# An antibody Fv against ribosome-binding factor A

The target is ribosome-binding factor A from the Patescibacteria group: MFKKEKSQRQKRVSELIRQIASDFINTETNKTSLITVTHVDVAPNLSQAVLFVTVFPESAEESALNFLKRKRSEIKHAVKKNTKMKRIPFFDFEIDQGEKNHQKIEEISIKSRSKK

The starting Fv, numbered sequentially along each chain: VH: EVQLVESGAEVKKPGASVKVSCKASGYTSGFILIHWVRQAPGQRLEWMGWISMNVRAAKYSQKFQDRVTITRDTSASTAYMELSSLRSEDTAIYYCARFTFDFVEVSGDYRFILEGYWGQGTLVTVSS VL: QSALTQPASVSGSPGQSITISCTGTSSNDLGDIDVSWFQQHPGKAPKLMLYDVSKRASGVSSRFSGSKSGNTASLTISGLQAEDEADYYCSSDPFLSPAVFGGGTKLTVL

Structure prediction before any mutation:
């Protein structure tokens, strides 16, 4: 059953894109927000990729997503430069809701402990 | 064609640090990770971490993350592994291994190509 | 922590086929270990033999084959030869982290 693991190539390409995109983002100099690529989902045919991010402060999420969308072609170029992929996936960007919810739970836990 | 040459054997005292280098020669392309793997005498292979030669990315084994630092000099095609606070059980051969991931499209299907080459190993002996 | 379990040793006679197993114990139960296999002769560095479960590295004899069933990968060596006597390690994918090696299997050719 092919679905049991999203193929090894999907996993490798996902991690490769995550590393390259993260390096690109860290190279950009505007430090008004911290953008972290948490994971990447790549379609089975490698035509599309969704980069999931967290943004600090949370109020900067929309502007961060717009920044990433404006940089789509530069991120694509960085992937092409660092690989021999002839067809680069189309990149889309989303907020990592799972990691965001986890971070909020940790904040509540820390406040509860400090009030003890 | 690709060769990885590690620095020479070292003898260290407990508490010291050691830094092993790994220089790749020959032309290479694609996405490259340098892994560090050690092997104590008569024991199994033990992964320590990896570093990317393309971008600023590295990963460490949980066991070693407090004592190991992996760095690189891309202009010299060289990776380094530094292990601190040495103990006698750190006596081992330390290998670097270069893995190259490449991705080729053939007739609308993608083929994965992986190459892996190992350095000759660096013996580090920790004794009082 | 995730581990890859291998038998400590296996043996065979020249011309026979032998199989070395590699079993995953991931608590995540993603269960999908597409391992690589390395051969290591005494005093030498490991050599990549197989990746992606069954793909042979360049220059590796077709006597080496790999398979996977459930949570277990297998390396099979057919037509066993004296030079096959070595230690064999399975590992997780070198590009996915953290990397994990099995405990190794000593193959003796009698």
């Amino acid at each position: 059953m092919f679905k049991k693991e999203k193929s090894q190539r999907q996993k490798r390409v996902s991690e490769l894109i995550r590393q390259i995109a993260s390096d690109f983002i860290n190279t950009e100099t505007n430090k008004t927000s911290l953008i972290t690529v948490t994971h990447v989902d790549v379609a089975p045919n490698l035509s599309q990729a969704v980069l999931f991010v967290t943004v600090f402060p949370e109020s900067a999420e929309e502007s961060a997503l717009n920044f990433l969308k404006r940089k789509r072609s530069e991120i694509k170029h960085a992937v092409k430069k660092n690989t021999k992929m002839k067809r680069i996936p189309f990149f889309d960007f989303e907020i990592d809701q799972g990691e965001k919810n986890h971070q909020k739970i940790e904040e509540i836990s820390i406040k509860s402990r400090s009030k003890k | 064609e690709v060769q990885l040459v590690e620095s020479g054997a070292e003898v260290k005292k407990p508490g010291a640090s050691v830094k092993v280098s790994c220089k790749a020669s020959g032309y290479t392309s694609g996405f490259i990770l340098i892994h560090w793997v050690r092997q104590a005498p008569g024991q199994r292979l033990e992964w320590m971490g990896w570093i990317s030669m393309n971008v600023r990315a590295a990963k460490y084994s949980q066991k070693f993350q407090d004592r190991v630092t992996i760095t690189r000099d891309t202009s010299a095609s060289t990776a380094y592994m530094e292990l601190s606070s040495l103990r006698s059980e750190d006596t081992a051969i330390y290998y670097c291994a270069r893995f190259t991931f490449d991705f080729v499209e053939v007739s609308g299907d993608y083929r994965f190509i992986l190459e892996g080459y190992w350095g000759q190993g660096t013996l580090v002996t920790v004794s009082s | 922590q995730s581990a890859l379990t291998q038998p400590a040793s296996v043996s065979g006679s020249p011309g026979q086929s032998i199989t070395i197993s590699c079993t995953g114990t991931s608590s995540n139960d993603l269960g999908d270990i597409d391992v690589s296999w390395f051969q290591q002769h005494p005093g030498k560095a490991p050599k990549l033999m197989l990746y992606d479960v069954s793909k042979r590295a360049s220059g590796v004899s077709s006597r080496f084959s790999g398979s996977k069933s459930g949570n277990t990968a297998s390396l099979t060596i057919s037509g066993l030869q004296a030079e096959d006597e070595a230690d064999y390690y399975c590992s997780s994918d070198p590009f996915l982290s953290p990397a994990v090696f099995g405990g190794g299997t000593k193959l003796t050719v009698l």

All structures and outcomes here are computed predictions, unverified by experiment.

## CDR-L1 and the neighbouring heavy-chain contacts

Round 1 pairs VL I33→T with VL D34→Y, and predicted binding improves relative to the starting Fv. VL D34 packs on the target's Q8 and hydrogen-bonds to it through its own backbone. Tyrosine loses that bond but lies against both Q8 and the target's R12, while VL T33 adds only a glancing touch on Q8. The broad ring plausibly suits these long side chains, though the two changes share the credit. Both enter the parent sequence.

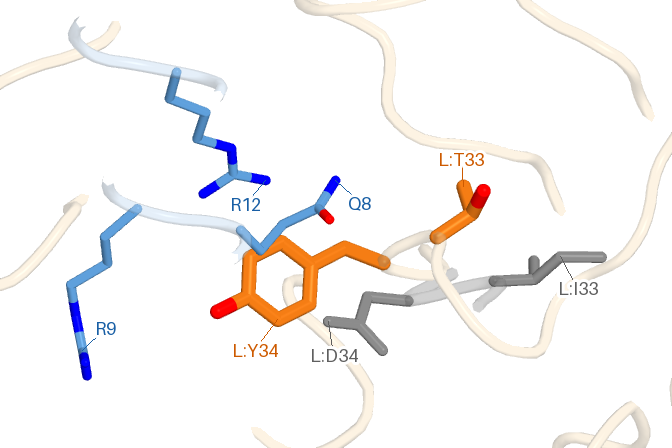
VL D34→Y and VL I33→T near target Q8, R9 and R12 (blue), with old side chains (gray) laid onto the new pose and new ones in orange. Dashes in these pictures mark polar contacts in a single prediction; a bond that most other predictions lack is treated as absent in the text.

In round 2, VL Y34→K is predicted to impair binding. Lysine still reaches target Q8 and R12, but it replaces a flat ring with a flexible chain and brings positive charge to an already basic helix, which may explain the loss. Tyrosine stays.

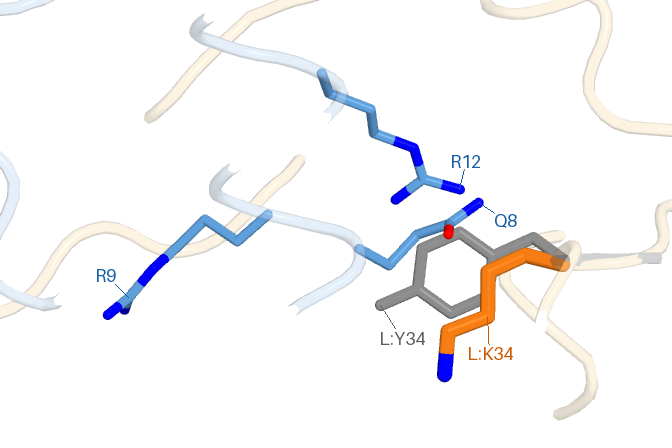
VL Y34→K beside target Q8, R9 and R12.

Relative to the parent sequence, round 3's VH F31→H and VH F112→Q make a poorer binder in the model. In CDR-H1, VH F31 covers target L16, Q19 and I20, whereas histidine packs only on L16 and hydrogen-bonds to Q19. In CDR-H3, VH Q112 trades packing on target R12 for a hydrogen bond. Polar bonds seem not to repay the lost nonpolar contact, although neither change is tested alone. Both are dropped.

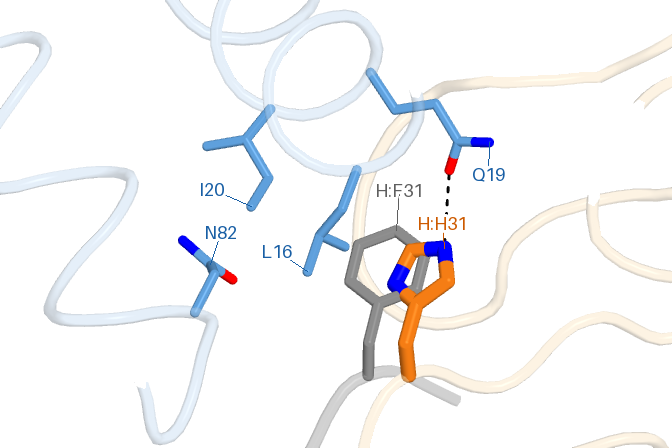
VH F31→H with target L16, Q19, I20 and N82.

With VL Y34→R, round 4's Fv is expected to bind far more loosely. Tyrosine's packing on target Q8 and R12 gives way to a complex that cannot be placed reliably, so there are no new contacts to read. Together with lysine, this suggests that the site disfavors positive charge. Tyrosine again stays.

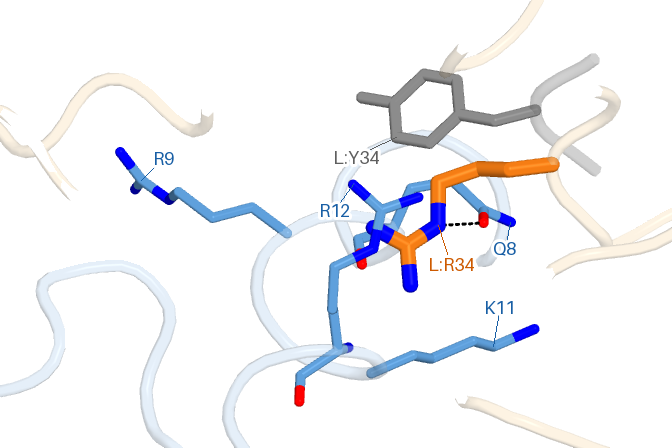
VL Y34→R with target Q8, R9, K11 and R12.

## CDR-H2, CDR-H3 and the edges of the site

Round 5's change, VH V55→I in CDR-H2, increases predicted affinity. Both residues pack on target Q19, I20 and D23, so the extra carbon probably fills the same patch more fully. Contacts also shift nearby: VL L96 gains target L16 and Q19, while VH F31 loses Q19 and I20, and VH A57 loses Q19. Isoleucine joins the parent sequence.

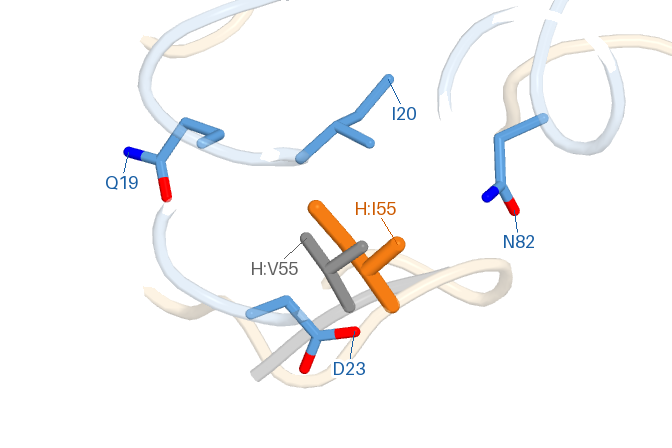
VH V55→I against target Q19, I20, D23 and N82.

For round 6, VH F103→S in CDR-H3, the prediction is weakened binding. Phenylalanine rests on target M85, while serine instead hydrogen-bonds to that residue's backbone. The salt bridge from VH D102 to target K84 also disappears. A small hydroxyl is probably a poor substitute for a ring against methionine, and phenylalanine is kept.

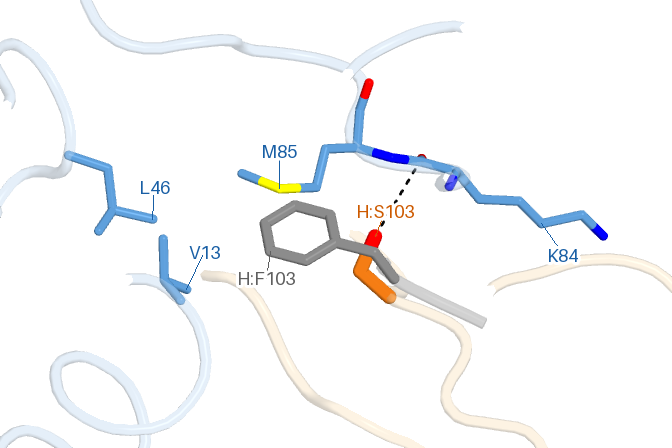
VH F103→S near target V13, L46, K84 and M85.

Round 7 combines VH V104→T, VH R111→E and VL G31→D, which leave predicted binding about where it was. VH 104 and VL 31 make no steady contact before or after, and VH 111 only grazes target R9 with either charge. VL D32 gains a salt bridge to target K11, without evident benefit. Even a charge reversal can apparently matter little at the margin. None is retained.

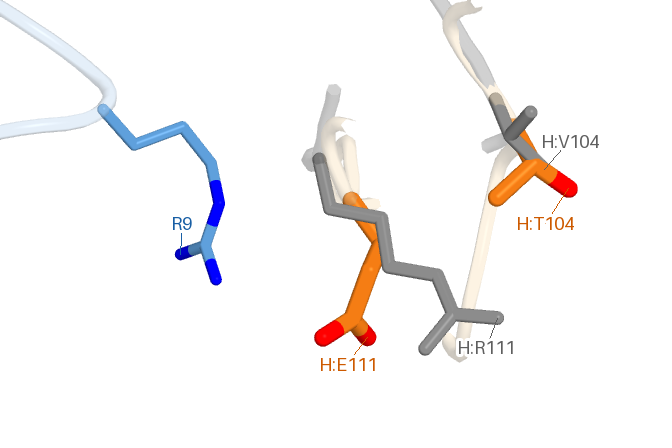
VH R111→E and VH V104→T with target R9.

In round 8, VL V53→D in CDR-L2 gives a poorer predicted binder than the parent sequence. Valine has no steady contact, and aspartate merely brushes target Q8, so local contacts explain little. The cost may be indirect: VL L96 loses target L16 and Q19, the VH D102 bridge to K84 breaks, and VH K59 approaches the like-charged target R18. Valine remains.

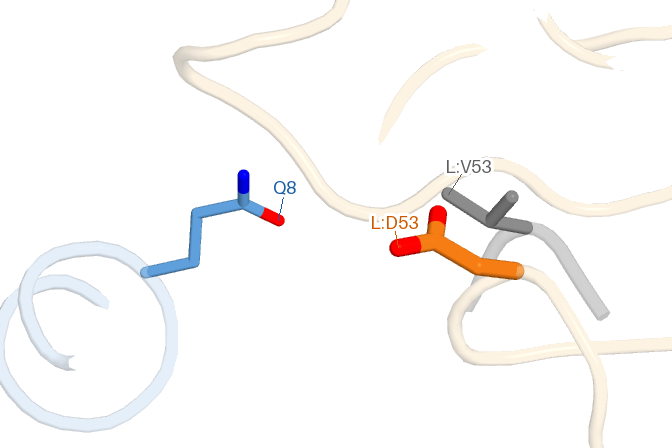
VL V53→D beside target Q8.

## The basic loop and the helical face

With VH E105→D and VH S107→G, round 9's Fv is modelled to bind much like the parent sequence. The shorter acid keeps the salt bridge to target R87, and neither residue at VH 107 makes steady contact. VH D102 loses target K84 at no evident cost, suggesting that this bridge is dispensable. The pair is set aside.

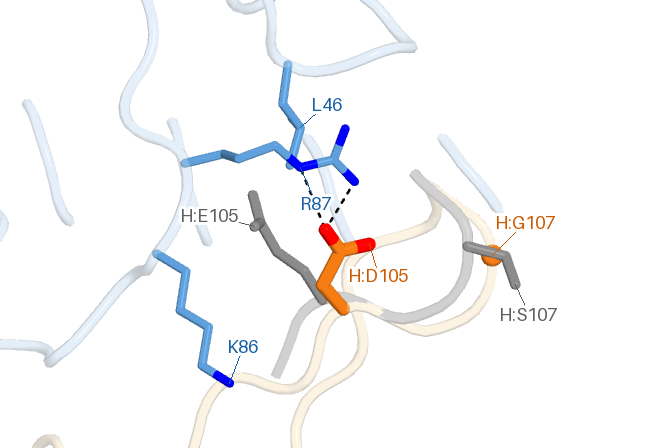
VH E105→D and VH S107→G near target L46, K86 and R87.

Round 10's changes, VH I55→S, VH D102→Q and VH E105→V, sharply decrease predicted affinity. They remove the nonpolar side chain on target Q19, I20 and D23, along with the acids paired with K84 and R87. No trustworthy pose emerges, and the blame cannot be divided among the three. All are discarded.

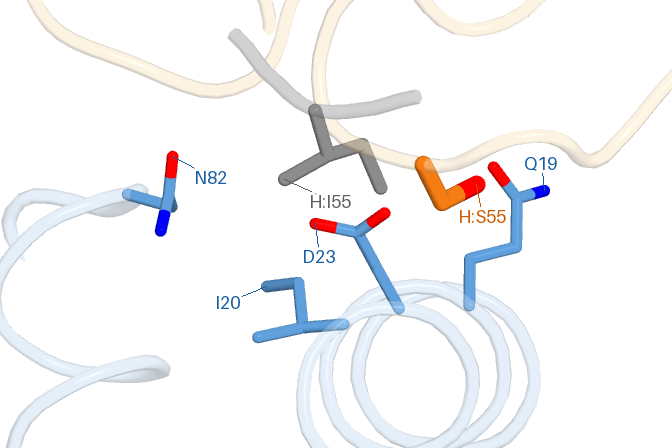
VH I55→S with target Q19, I20, D23 and N82.

Round 11 brings VH Y110→W with VL T33→N, and computed binding weakens. Tryptophan keeps tyrosine's backbone hydrogen bond to target R9 and its packing on L46, and also reaches R87. VL 33 still only skims target Q8. These local contacts do not explain the decline, though VL L96 again loses target L16 and Q19. Neither change is kept.

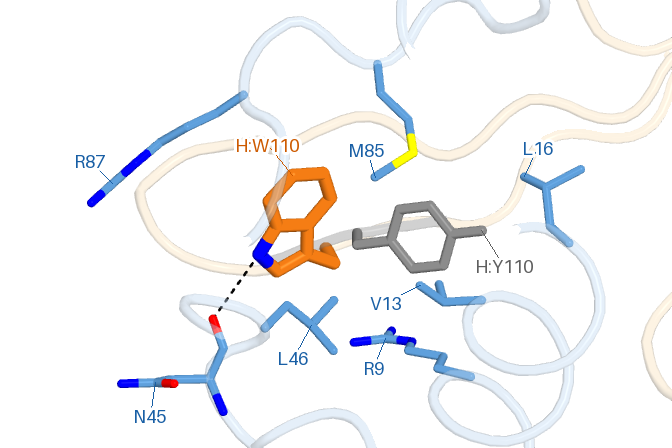
VH Y110→W among target R9, V13, L16, L46, M85 and R87.

In round 12, VH R56→Y, VH D109→Y and VH Y110→F together impair predicted binding. VH Y56 keeps a backbone hydrogen bond to target D23 and packs on it, but forfeits arginine's salt bridge to D23 and hydrogen bond to T27. VH 109 goes from grazing target R9 to packing on K6, and VH F110 preserves tyrosine's contacts. Losing the arginine is the likeliest cause, though it is not isolated. The parent sequence stands.

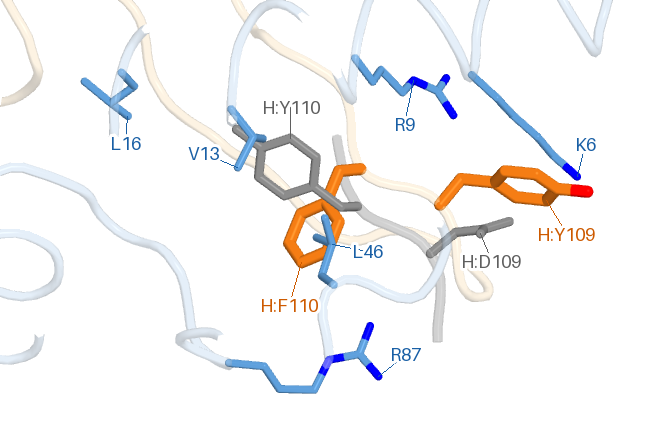
VH Y110→F and VH D109→Y with target K6, R9, V13, L16, L46 and R87.

Relative to the parent sequence, round 13's VH V104→T, VH E105→D and VH G116→A yield a roughly equivalent predicted binder. Aspartate again pairs with target R87, and VH 104 and VH 116 have no steady contact in either form. The charge at VH 105 appears to matter more than its reach. These changes are left behind.

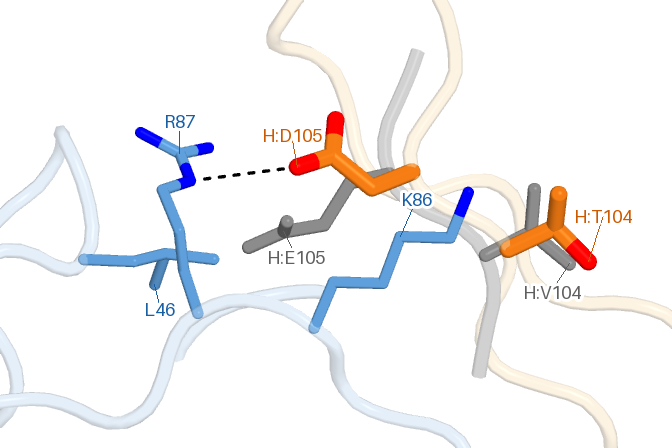
VH E105→D and VH V104→T near target L46, K86 and R87.

With VH A57→S, VH E105→D and VH E115→N, round 14's Fv is predicted to bind more tightly. In CDR-H2, serine turns alanine's faint touch on target Q19 into a hydrogen bond. VH D105 holds target R87, and VH 115 stays without steady contact. Elsewhere, VH N54 gains target N82, VH F112 gains V13, and VL Y34 bonds to the backbone of E5, while VH D102 loses K84. Since VH E105→D appears in two neutral rounds, serine is an attractive explanation, but it is never tested alone. All three are carried forward.

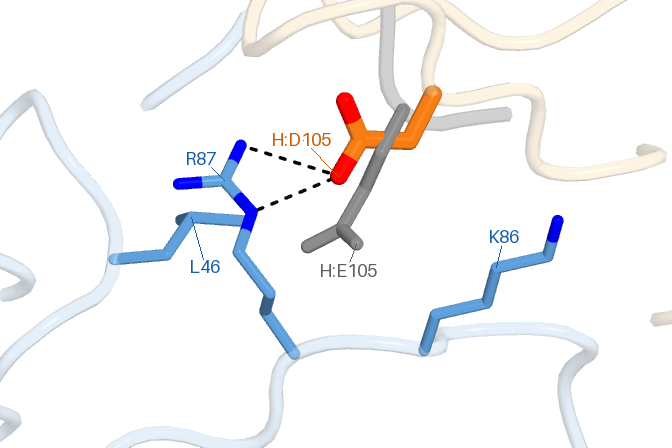
VH E105→D beside target L46, K86 and R87.

## The whole interface

Round 14 gives the best design, with a confidently modelled interface and predicted binding far better than at the start. It carries VH V55→I, A57→S, E105→D and E115→N, plus VL I33→T and D34→Y.

Its sequence is: VH: EVQLVESGAEVKKPGASVKVSCKASGYTSGFILIHWVRQAPGQRLEWMGWISMNIRSAKYSQKFQDRVTITRDTSASTAYMELSSLRSEDTAIYYCARFTFDFVDVSGDYRFILNGYWGQGTLVTVSS VL: QSALTQPASVSGSPGQSITISCTGTSSNDLGDTYVSWFQQHPGKAPKLMLYDVSKRASGVSSRFSGSKSGNTASLTISGLQAEDEADYYCSSDPFLSPAVFGGGTKLTVL

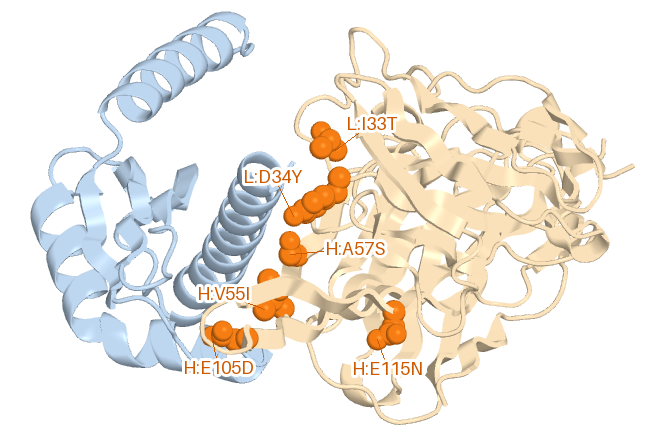
The final complex, with the target pale blue, the binder pale orange and side chains that differ from the start as orange spheres.

The predictions favor nonpolar cover along the target's helical face: tyrosine at VL 34 on Q8 and R12, isoleucine at VH 55 on Q19, I20 and D23, and phenylalanines at VH 31 and VH 112 around L16. On the target's loops, they favor rings at VH 103 and VH 110 against M85 and L46.

Charged and polar partners surround this packing. VL D52 and VL D93 pair with target R12, VH D109 with R9, and either acid at VH 105 with R87. The acidic target D23 takes arginine at VH 56, and Q19 accepts a small hydroxyl at VH 57.

The predictions argue against positive charge at VL 34, aspartate at VL 53, trading interface rings for smaller polar side chains, and stripping several anchoring contacts at once.